# Designing a minibinder against Roseovarius HU subunit alpha

The surface covered by this binder belongs to the transcriptional regulator HU subunit alpha from Roseovarius. It spans two helices and the neighboring strands and loops, mixing hydrophobic side chains with charged and polar ones.

Target sequence: MASRSTTSPKSKAAATAPAAPAKADLDVVTETTAAEIVSTELKKQELLQLVADRADLNKNKVKPVVEAMLEVLGEALAEGRELNLKPLGKVKINRQKEVGNARVTVAKIRQSKDDDTSGNG

The starting binder, 64 residues in three helices: MSKRERLVKGLRDLKEEFKKNKNPKIREKGIKAVDEAIKEPDATKAAQKIFQALISIILEAKKS

In silico complex, binder last:
Amino acid sequence: MASRSTTSPKSKAAATAPAAPAKADLDVVTETTAAEIVSTELKKQELLQLVADRADLNKNKVKPVVEAMLEVLGEALAEGRELNLKPLGKVKINRQKEVGNARVTVAKIRQSKDDDTSGNG
Amino acid sequence: MSKRERLVKGLRDLKEEFKKNKNPKIREKGIKAVDEAIKEPDATKAAQKIFQALISIILEAKKS
């Protein structure tokens, strides 16, 4: 098979699907400049600060709640449970694979794109 | 201590912080969400409730 390589008419699909889920766009963006990509991820400490600032809460009181919440939600993901995290979205577990001491979870998040406001109920 | 117990312990402290909040909408929404989460016996559902409330509060504040 390698000798033929089939000229790879798109059968580099392994590179397309696993390495290319939004890979091309995100990778291209992250390759712009090293300095520009330094803080593209949202770290836990930044999240805690944003929550505390916007809700006018003491970060020290928010931190234990957020940490425990994330642990519980992570455990639920490990159990294969779907999560309803509106307004972030609904998380559906697509598949899971355990590798040594780690677990890889593939999930889809369905988000509402029209109205993130809490509206009225 | 279980993960649910840690969550509930933190929620009690957070409820006291919400009580101090000067914005009545944030205060009331936060206290209600904490109370509902504490009453929820399923740890995952409790975590979902507080997550939803926190994000809702953050979004409301962002619009101001």

All structures and effects on binding described here come from computation, not experiment. Each round edits the baseline, meaning the best design so far, and is compared with it.

## 1. Binder positions 6, 47 and 54

With p.Arg6Tyr/p.Ala47Tyr/p.Leu54Asp, the modelled interaction gets much weaker, and no reliable pose emerges. In the baseline, binder Arg6 forms a salt bridge with target Glu71, Ala47 nestles against target Met69, Val72 and Leu73, and Leu54 grazes target Val51. Lost charge pairing, crowding at 47 and a carboxylate near hydrophobic residues could each contribute.

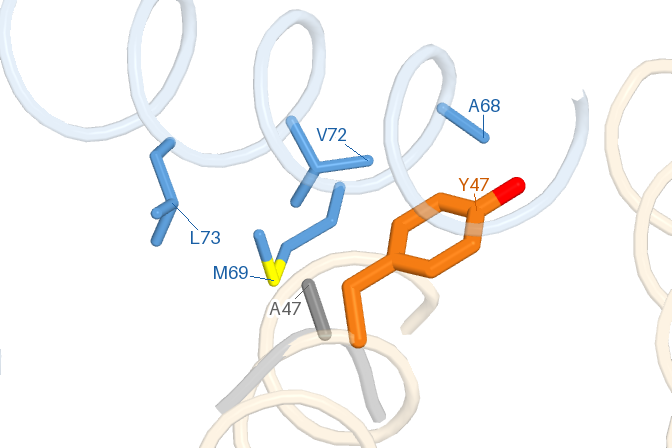
The p.Ala47Tyr edit beside target Met69, Val72 and Leu73, with the old side chain gray, the new one orange and target residues blue. These views use one predicted model apiece and draw its polar contacts as dashes; the text follows the consensus of the predictions, so the two can differ.

## 2. Binder positions 13 and 14

The pair p.Asp13Glu/p.Leu14Lys is computed to be strongly unfavorable. Binder Leu14 normally lies against target Lys61, Val62 and Val65, while Asp13 only brushes that lysine. The variant cannot be placed with confidence, plausibly because Lys14 brings a positive charge to two valines and another positive charge.

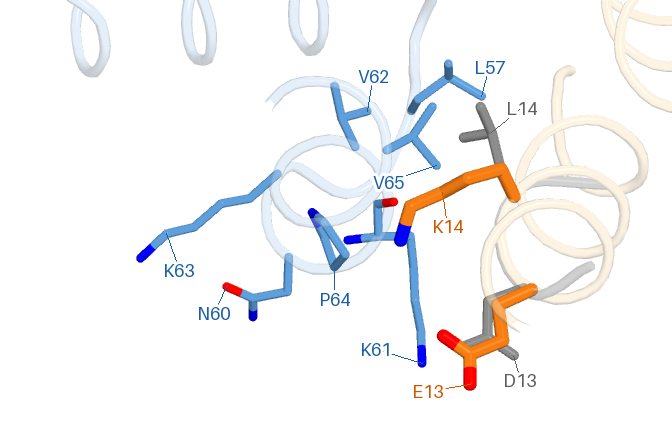
The p.Asp13Glu/p.Leu14Lys variant laid onto the earlier pose, near target Lys61, Val62 and Val65.

## 3. Binder positions 43 and 44

After p.Ala43Leu/p.Thr44Gln, the modelled interface is essentially unchanged. Binder Leu43 meets target Val72 as the alanine does. Gln44 preserves the threonine's contact with target Ala76 and hydrogen bond to Arg81, and also touches Val72 and bonds to Glu79. Binder Leu7, however, loses target Met69. Extra contacts need not bring a net gain, and the baseline stays.

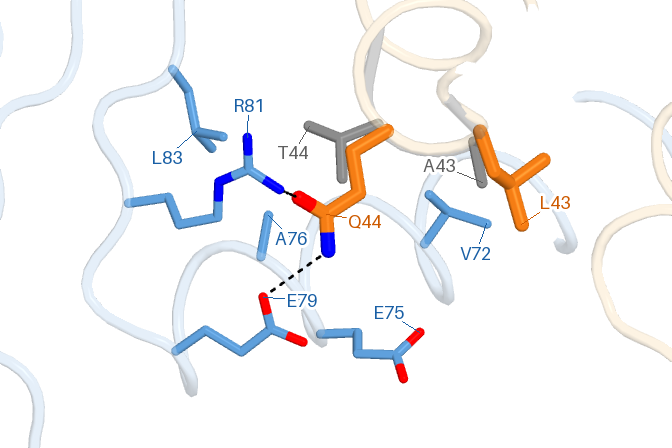
The p.Ala43Leu/p.Thr44Gln edits with target Val72, Ala76, Glu79 and Arg81.

## 4. Binder positions 7, 42 and 59

The modelled interaction gets weaker with p.Leu7Phe/p.Asp42Ser/p.Leu59Tyr. Binder Phe7 retains target Ala68 and Met69 but not Val65. Ser42 cannot reproduce the aspartate's salt bridge to target Arg81, and Tyr59 loses the leucine's faint contact with target Pro87. Target Glu71 also switches its salt bridge from binder Arg6 to Lys3. The cost may be spread across these changes.

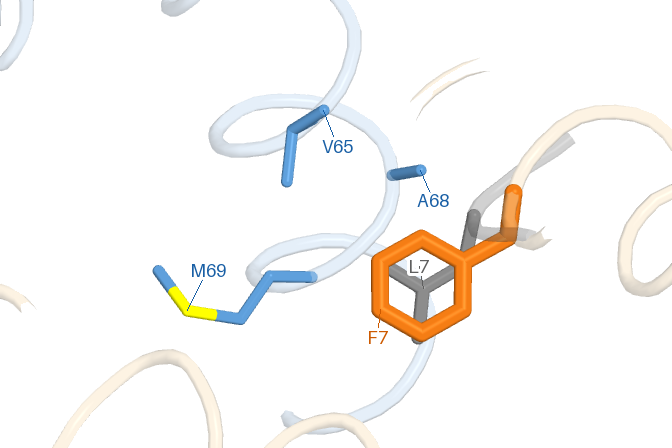
The p.Leu7Phe edit with target Val65, Ala68 and Met69.

## 5. Binder positions 3 and 63

The edits p.Lys3Ala/p.Lys63Ser are computed to be about neutral and are not kept. Binder Ala3 still touches target Glu71, and neither residue at 63 engages the target consistently. Both lysines appear dispensable here.

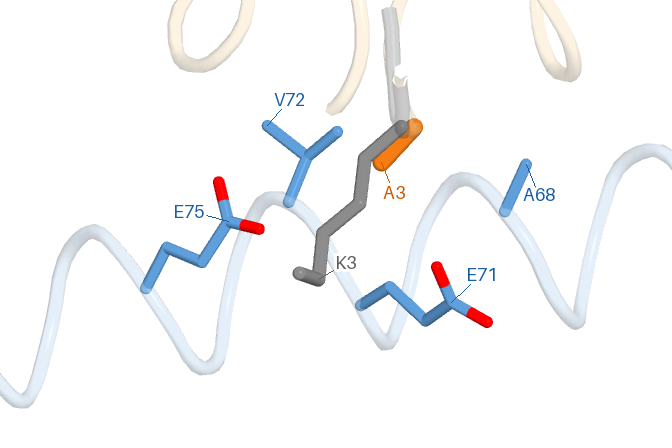
The p.Lys3Ala edit with target Ala68, Glu71, Val72 and Glu75.

## 6. Binder positions 14, 44 and 52

Under p.Leu14Lys/p.Thr44Glu/p.Gln52Thr, the modelled interface deteriorates sharply, leaving the pose uncertain. The edits replace binder Thr44, which hydrogen-bonds to target Arg81, and Gln52, which bonds to the backbone of target Asn84. Lys14 recurs from round 2 with the same result, strengthening the suspicion that the patch around target Val65 disfavors this charge.

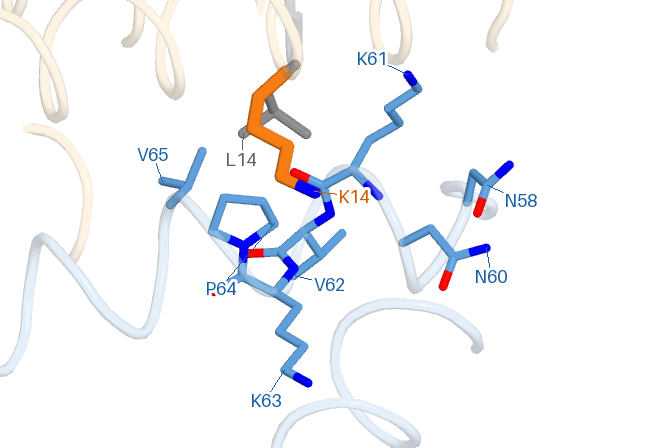
The p.Leu14Lys edit, with the variant laid onto the earlier pose, near target Lys61, Val62 and Val65.

## 7. Binder positions 18, 44 and 59

The combination p.Phe18Val/p.Thr44Tyr/p.Leu59Phe is computed to be unfavorable. Binder Val18 still meets target Leu57, though with a smaller side chain. Tyr44 extends to target Leu73 and Leu83 but gives up the hydrogen bond to Arg81, and Phe59 makes no lasting contact. Binder Lys62 also approaches target Arg54, a like charge. The added packing apparently fails to offset these changes.

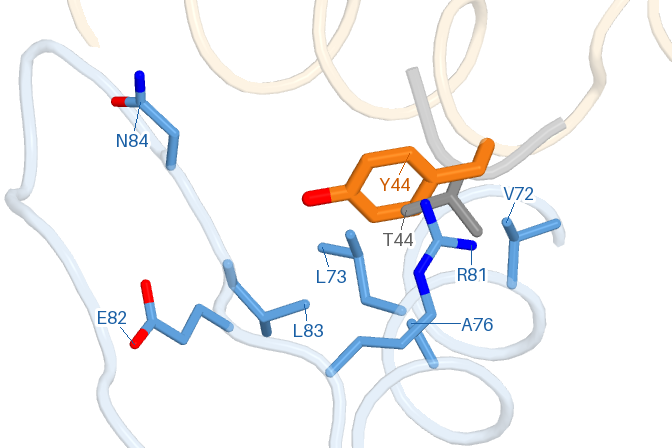
The p.Thr44Tyr edit among target Leu73, Ala76, Arg81 and Leu83.

## 8. Binder positions 21 and 56

With p.Asn21His/p.Ser56Gly, the modelled interaction holds roughly level. Binder Asn21 hydrogen-bonds to the backbone of target Ala55 and Asp56. His21 keeps the first bond and rests against target Asp56 and Leu57, perhaps an even exchange. Binder position 56 stays out of steady contact, and the baseline is retained.

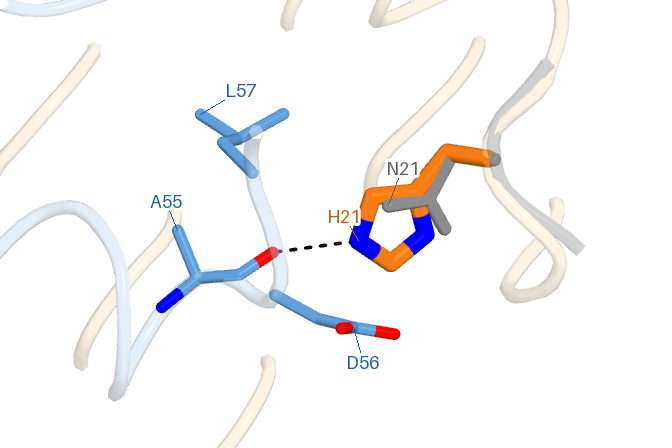
The p.Asn21His edit near target Ala55, Asp56 and Leu57, with the old binder laid onto the new pose.

## 9. Binder positions 47 and 59

The modelled interface deteriorates severely with p.Ala47Leu/p.Leu59Phe, and no trustworthy pose is found. Binder Phe59 is compatible with a defined pose in round 7, so suspicion falls on Leu47. Like tyrosine in round 1, it probably overfills the space that alanine occupies against target Met69, Val72 and Leu73.

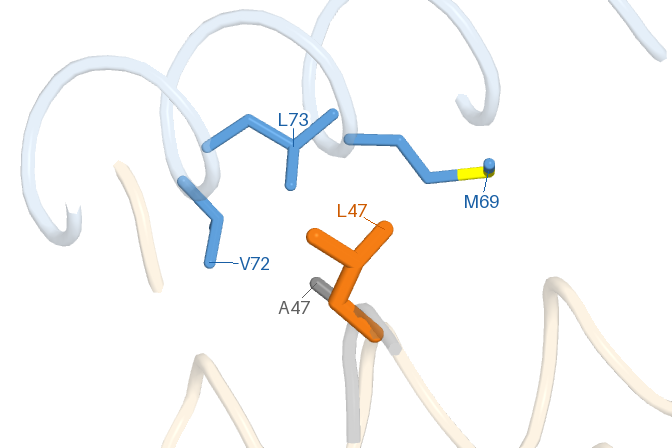
The p.Ala47Leu edit facing target Met69, Val72 and Leu73.

## 10. Binder positions 7, 26 and 42

For p.Leu7Val/p.Ile26His/p.Asp42Glu, the modelled interaction is far weaker and its geometry unresolved. Valine may fall short of binder Leu7's partners, target Val65, Ala68 and Met69. Glu42 preserves the charge that pairs with target Arg81 but alters its reach. Binder Ile26 only skims target Arg54 and Ala55, so its replacement might act through the binder's fold. These effects cannot be separated.

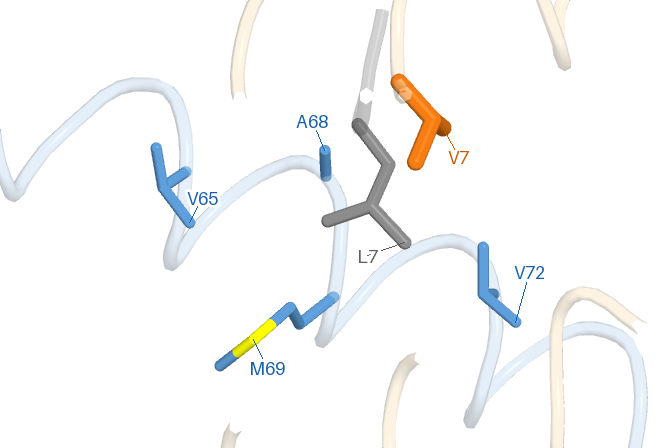
The p.Leu7Val edit with target Val65, Ala68, Met69 and Val72.

## 11. Binder positions 18 and 51

Introducing p.Phe18Leu/p.Phe51Ile is computed to be highly unfavorable, with no dependable placement of the binder. In the baseline, Phe18 covers target Leu57, and Phe51 sits among target Met69, Leu85 and Leu88. Both replacements remain hydrophobic, which suggests that size and shape matter too.

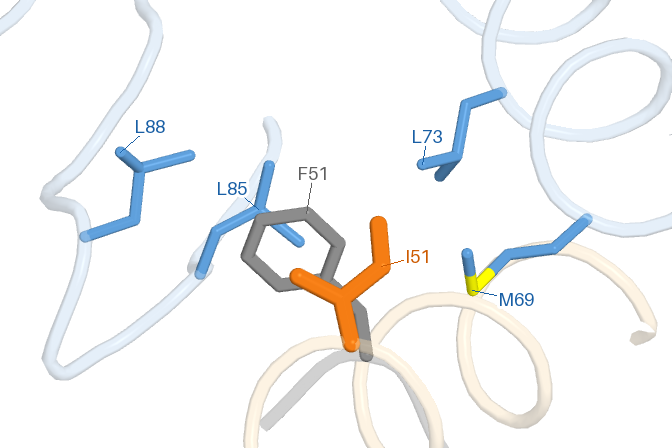
The p.Phe51Ile edit among target Met69, Leu73, Leu85 and Leu88.

## 12. Binder positions 17, 50 and 51

With p.Glu17Gln/p.Ile50Lys/p.Phe51Ile, the modelled interface deteriorates greatly, and the pose is again indeterminate. Gln17 removes a negative charge beside target Asn58 and Lys61, while Lys50 puts a charge where isoleucine meets target Met69. Binder Ile51 is shared with round 11, hinting that the ring matters, although it is never changed alone.

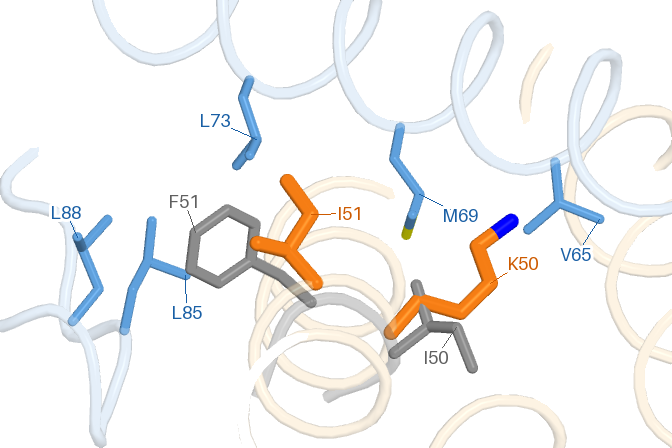
The p.Ile50Lys/p.Phe51Ile edits near target Val65, Met69, Leu85 and Leu88.

## 13. Binder positions 54, 57 and 59

The modelled interaction gets stronger with p.Leu54Phe/p.Ile57Ala/p.Leu59Arg. Where binder Leu54 only grazes target Val51, Phe54 contacts target Val51, Leu57, Val62, Val65 and Val66. Binder Ala57 draws back from target Ala55, Arg59 has no steady partner, and Leu14 loses target Val62. A ring filling a hydrophobic pocket is the likeliest explanation, though it is not tested separately. All three edits enter the baseline.

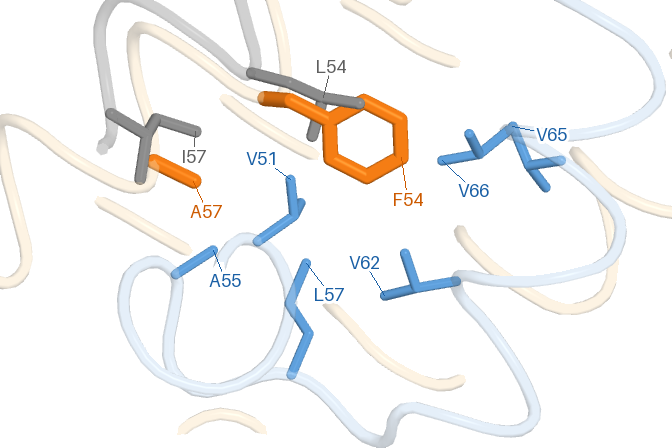
The p.Leu54Phe/p.Ile57Ala edits with target Val51, Ala55, Leu57, Val62, Val65 and Val66.

## 14. Binder positions 3 and 51

Adding p.Lys3Leu/p.Phe51Tyr improves the modelled interface. Binder Leu3 gives up the salt bridge that lysine makes with target Glu75 in this baseline, and lies against target Ala68, Glu71 and Val72. Tyr51 leaves target Met69 but lines Leu85, Lys86 and Pro87, and hydrogen-bonds to the backbone of Leu85 and Leu88. Tyrosine thus keeps a ring while satisfying polar backbone groups. Either edit may contribute, and both are carried forward.

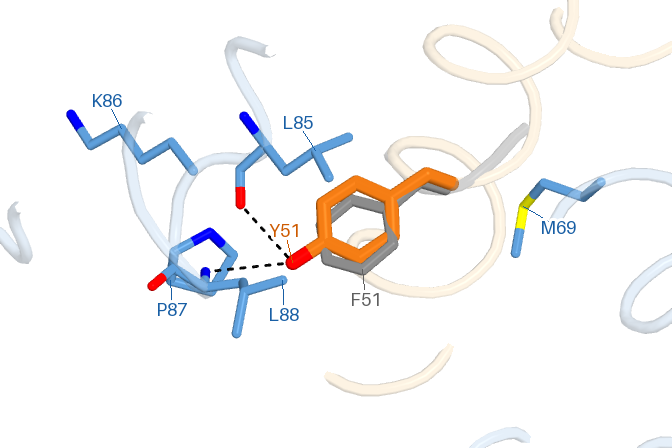
The p.Phe51Tyr edit with target Met69, Leu85, Lys86, Pro87 and Leu88.

## 15. Binder positions 48 and 58

The pair p.Gln48Met/p.Ile58Val makes the modelled interaction much weaker. Binder Met48 touches target Asn84 and Leu85 but loses glutamine's hydrogen bond to the Asn84 backbone. Val58 keeps the contacts with target Arg54 and Ala55. Nearby, binder Thr44 loses target Ala76 and Ala47 loses target Leu73, suggesting that the bond helps seat the third helix.

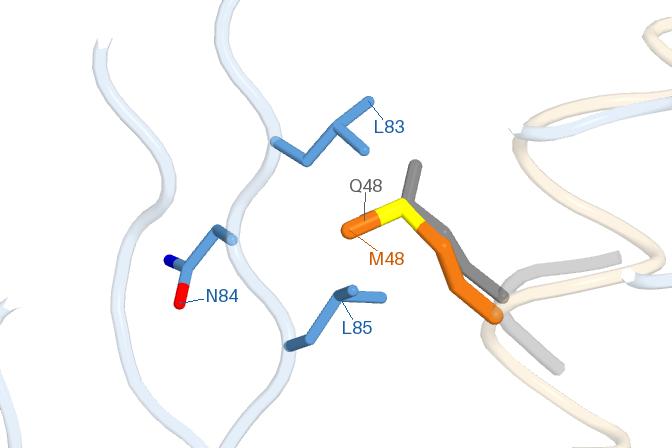
The p.Gln48Met edit alongside target Leu83, Asn84 and Leu85.

## 16. Binder positions 11, 48 and 56

The set p.Leu11Ala/p.Gln48Met/p.Ser56Asp is computed to be very unfavorable. Binder Ala11 scarcely reaches the leucine's partner, target Val65, and Asp56 finds no consistent contact. Met48 again forfeits the bond to target Asn84, and binder Ala47 again loses target Leu73. The repeated pattern points toward position 48.

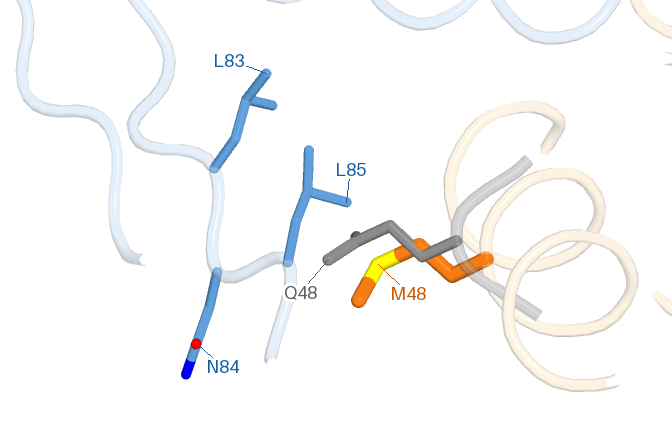
The p.Gln48Met edit in this variant, with target Leu83, Asn84 and Leu85.

## 17. Binder positions 11 and 52

The modelled interface deteriorates with p.Leu11Ile/p.Gln52Asp. Binder Ile11 maintains contact with target Val65. Gln52, which in this baseline hydrogen-bonds to the backbone of target Lys86, becomes an aspartate that hardly touches it. The shorter side chain, lacking an amide donor, is a plausible cause.

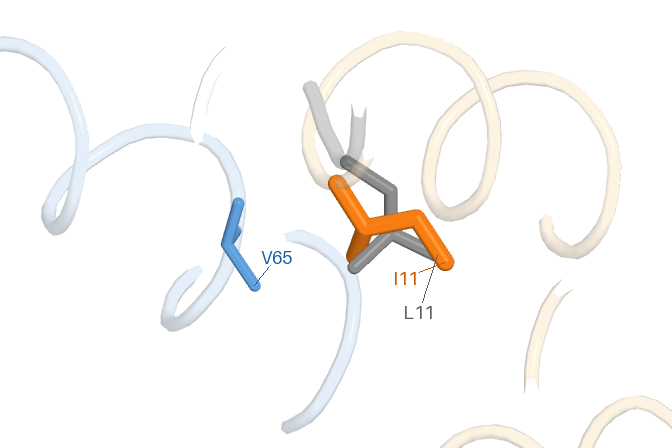
The p.Leu11Ile edit next to target Val65.

## 18. Binder positions 26 and 54

Following p.Ile26Phe/p.Phe54His, the modelled interaction is far weaker, with no convincing pose. Binder His54 offers a smaller, polar ring to the hydrophobic pocket around target Val51, Val62 and Val66, a likely mismatch. Binder Ile26 has only marginal contact with target Ala55, but its replacement accompanies a lost pose in round 10 too and may share responsibility.

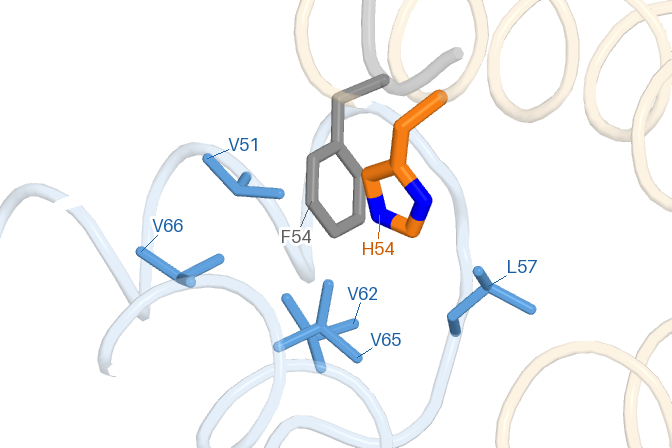
The p.Phe54His edit among target Val51, Leu57, Val62, Val65 and Val66.

## 19. Binder positions 11 and 36

The edits p.Leu11Ala/p.Glu36Leu are computed to be favorable, and both are kept. Binder Ala11 largely withdraws from target Val65, and position 36 has no steady target contact before or after. Binder Leu7 regains target Met69, while other first-helix contacts disappear. The contacts do not explain the gain. Still, Ala11 is evidently tolerated, which makes it a less likely cause of the decline in round 16.

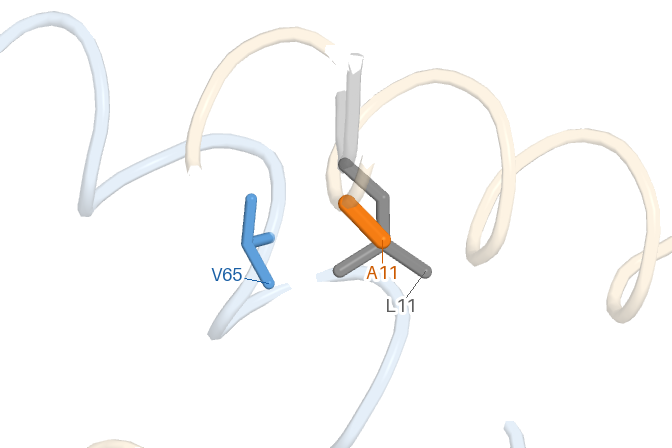
The p.Leu11Ala edit next to target Val65.

## What this target wants from a binder

The best design combines the edits of rounds 13, 14 and 19. Its predicted interface is confidently placed, and the modelled interaction is much stronger than at the start.

Final sequence: MSLRERLVKGARDLKEEFKKNKNPKIREKGIKAVDLAIKEPDATKAAQKIYQAFISAIREAKKS

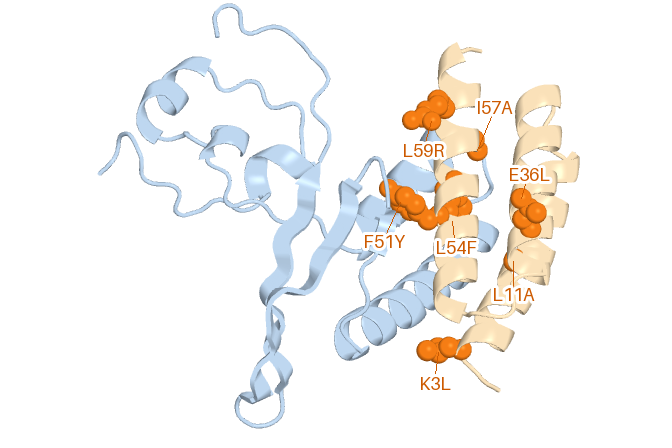
The whole final complex, with the target pale blue, the binder pale orange and side chains that differ from the start as orange spheres.

The predictions favor a hydrophobic center carried by the binder's third helix. Phe54 fills the pocket of target Val51, Leu57, Val62, Val65 and Val66. Binder position 51 suits an aromatic ring, with tyrosine also bonding to the backbone of target Leu85 and Leu88. Binder position 47 appears to need a small residue against target Met69, Val72 and Leu73, with a hydrophobic neighbor at 50. On the first helix, the favored design has leucines at 3, 7 and 14 and phenylalanine at 18, while alanine suffices at 11.

Around this center, the predictions favor polar partners: binder Gln48 and Gln52 for the backbone of target Asn84 and Lys86, Asp42 and threonine or glutamine at 44 for target Arg81, and Arg6 for target Glu71.

Because every edit comes with others, the cautions remain inferences. The models argue against bulk at binder position 47, lysine at 14 or 50, polar side chains at 54, loss of the ring at 51, and exchanging the backbone hydrogen bonds at 48 and 52 for mere proximity.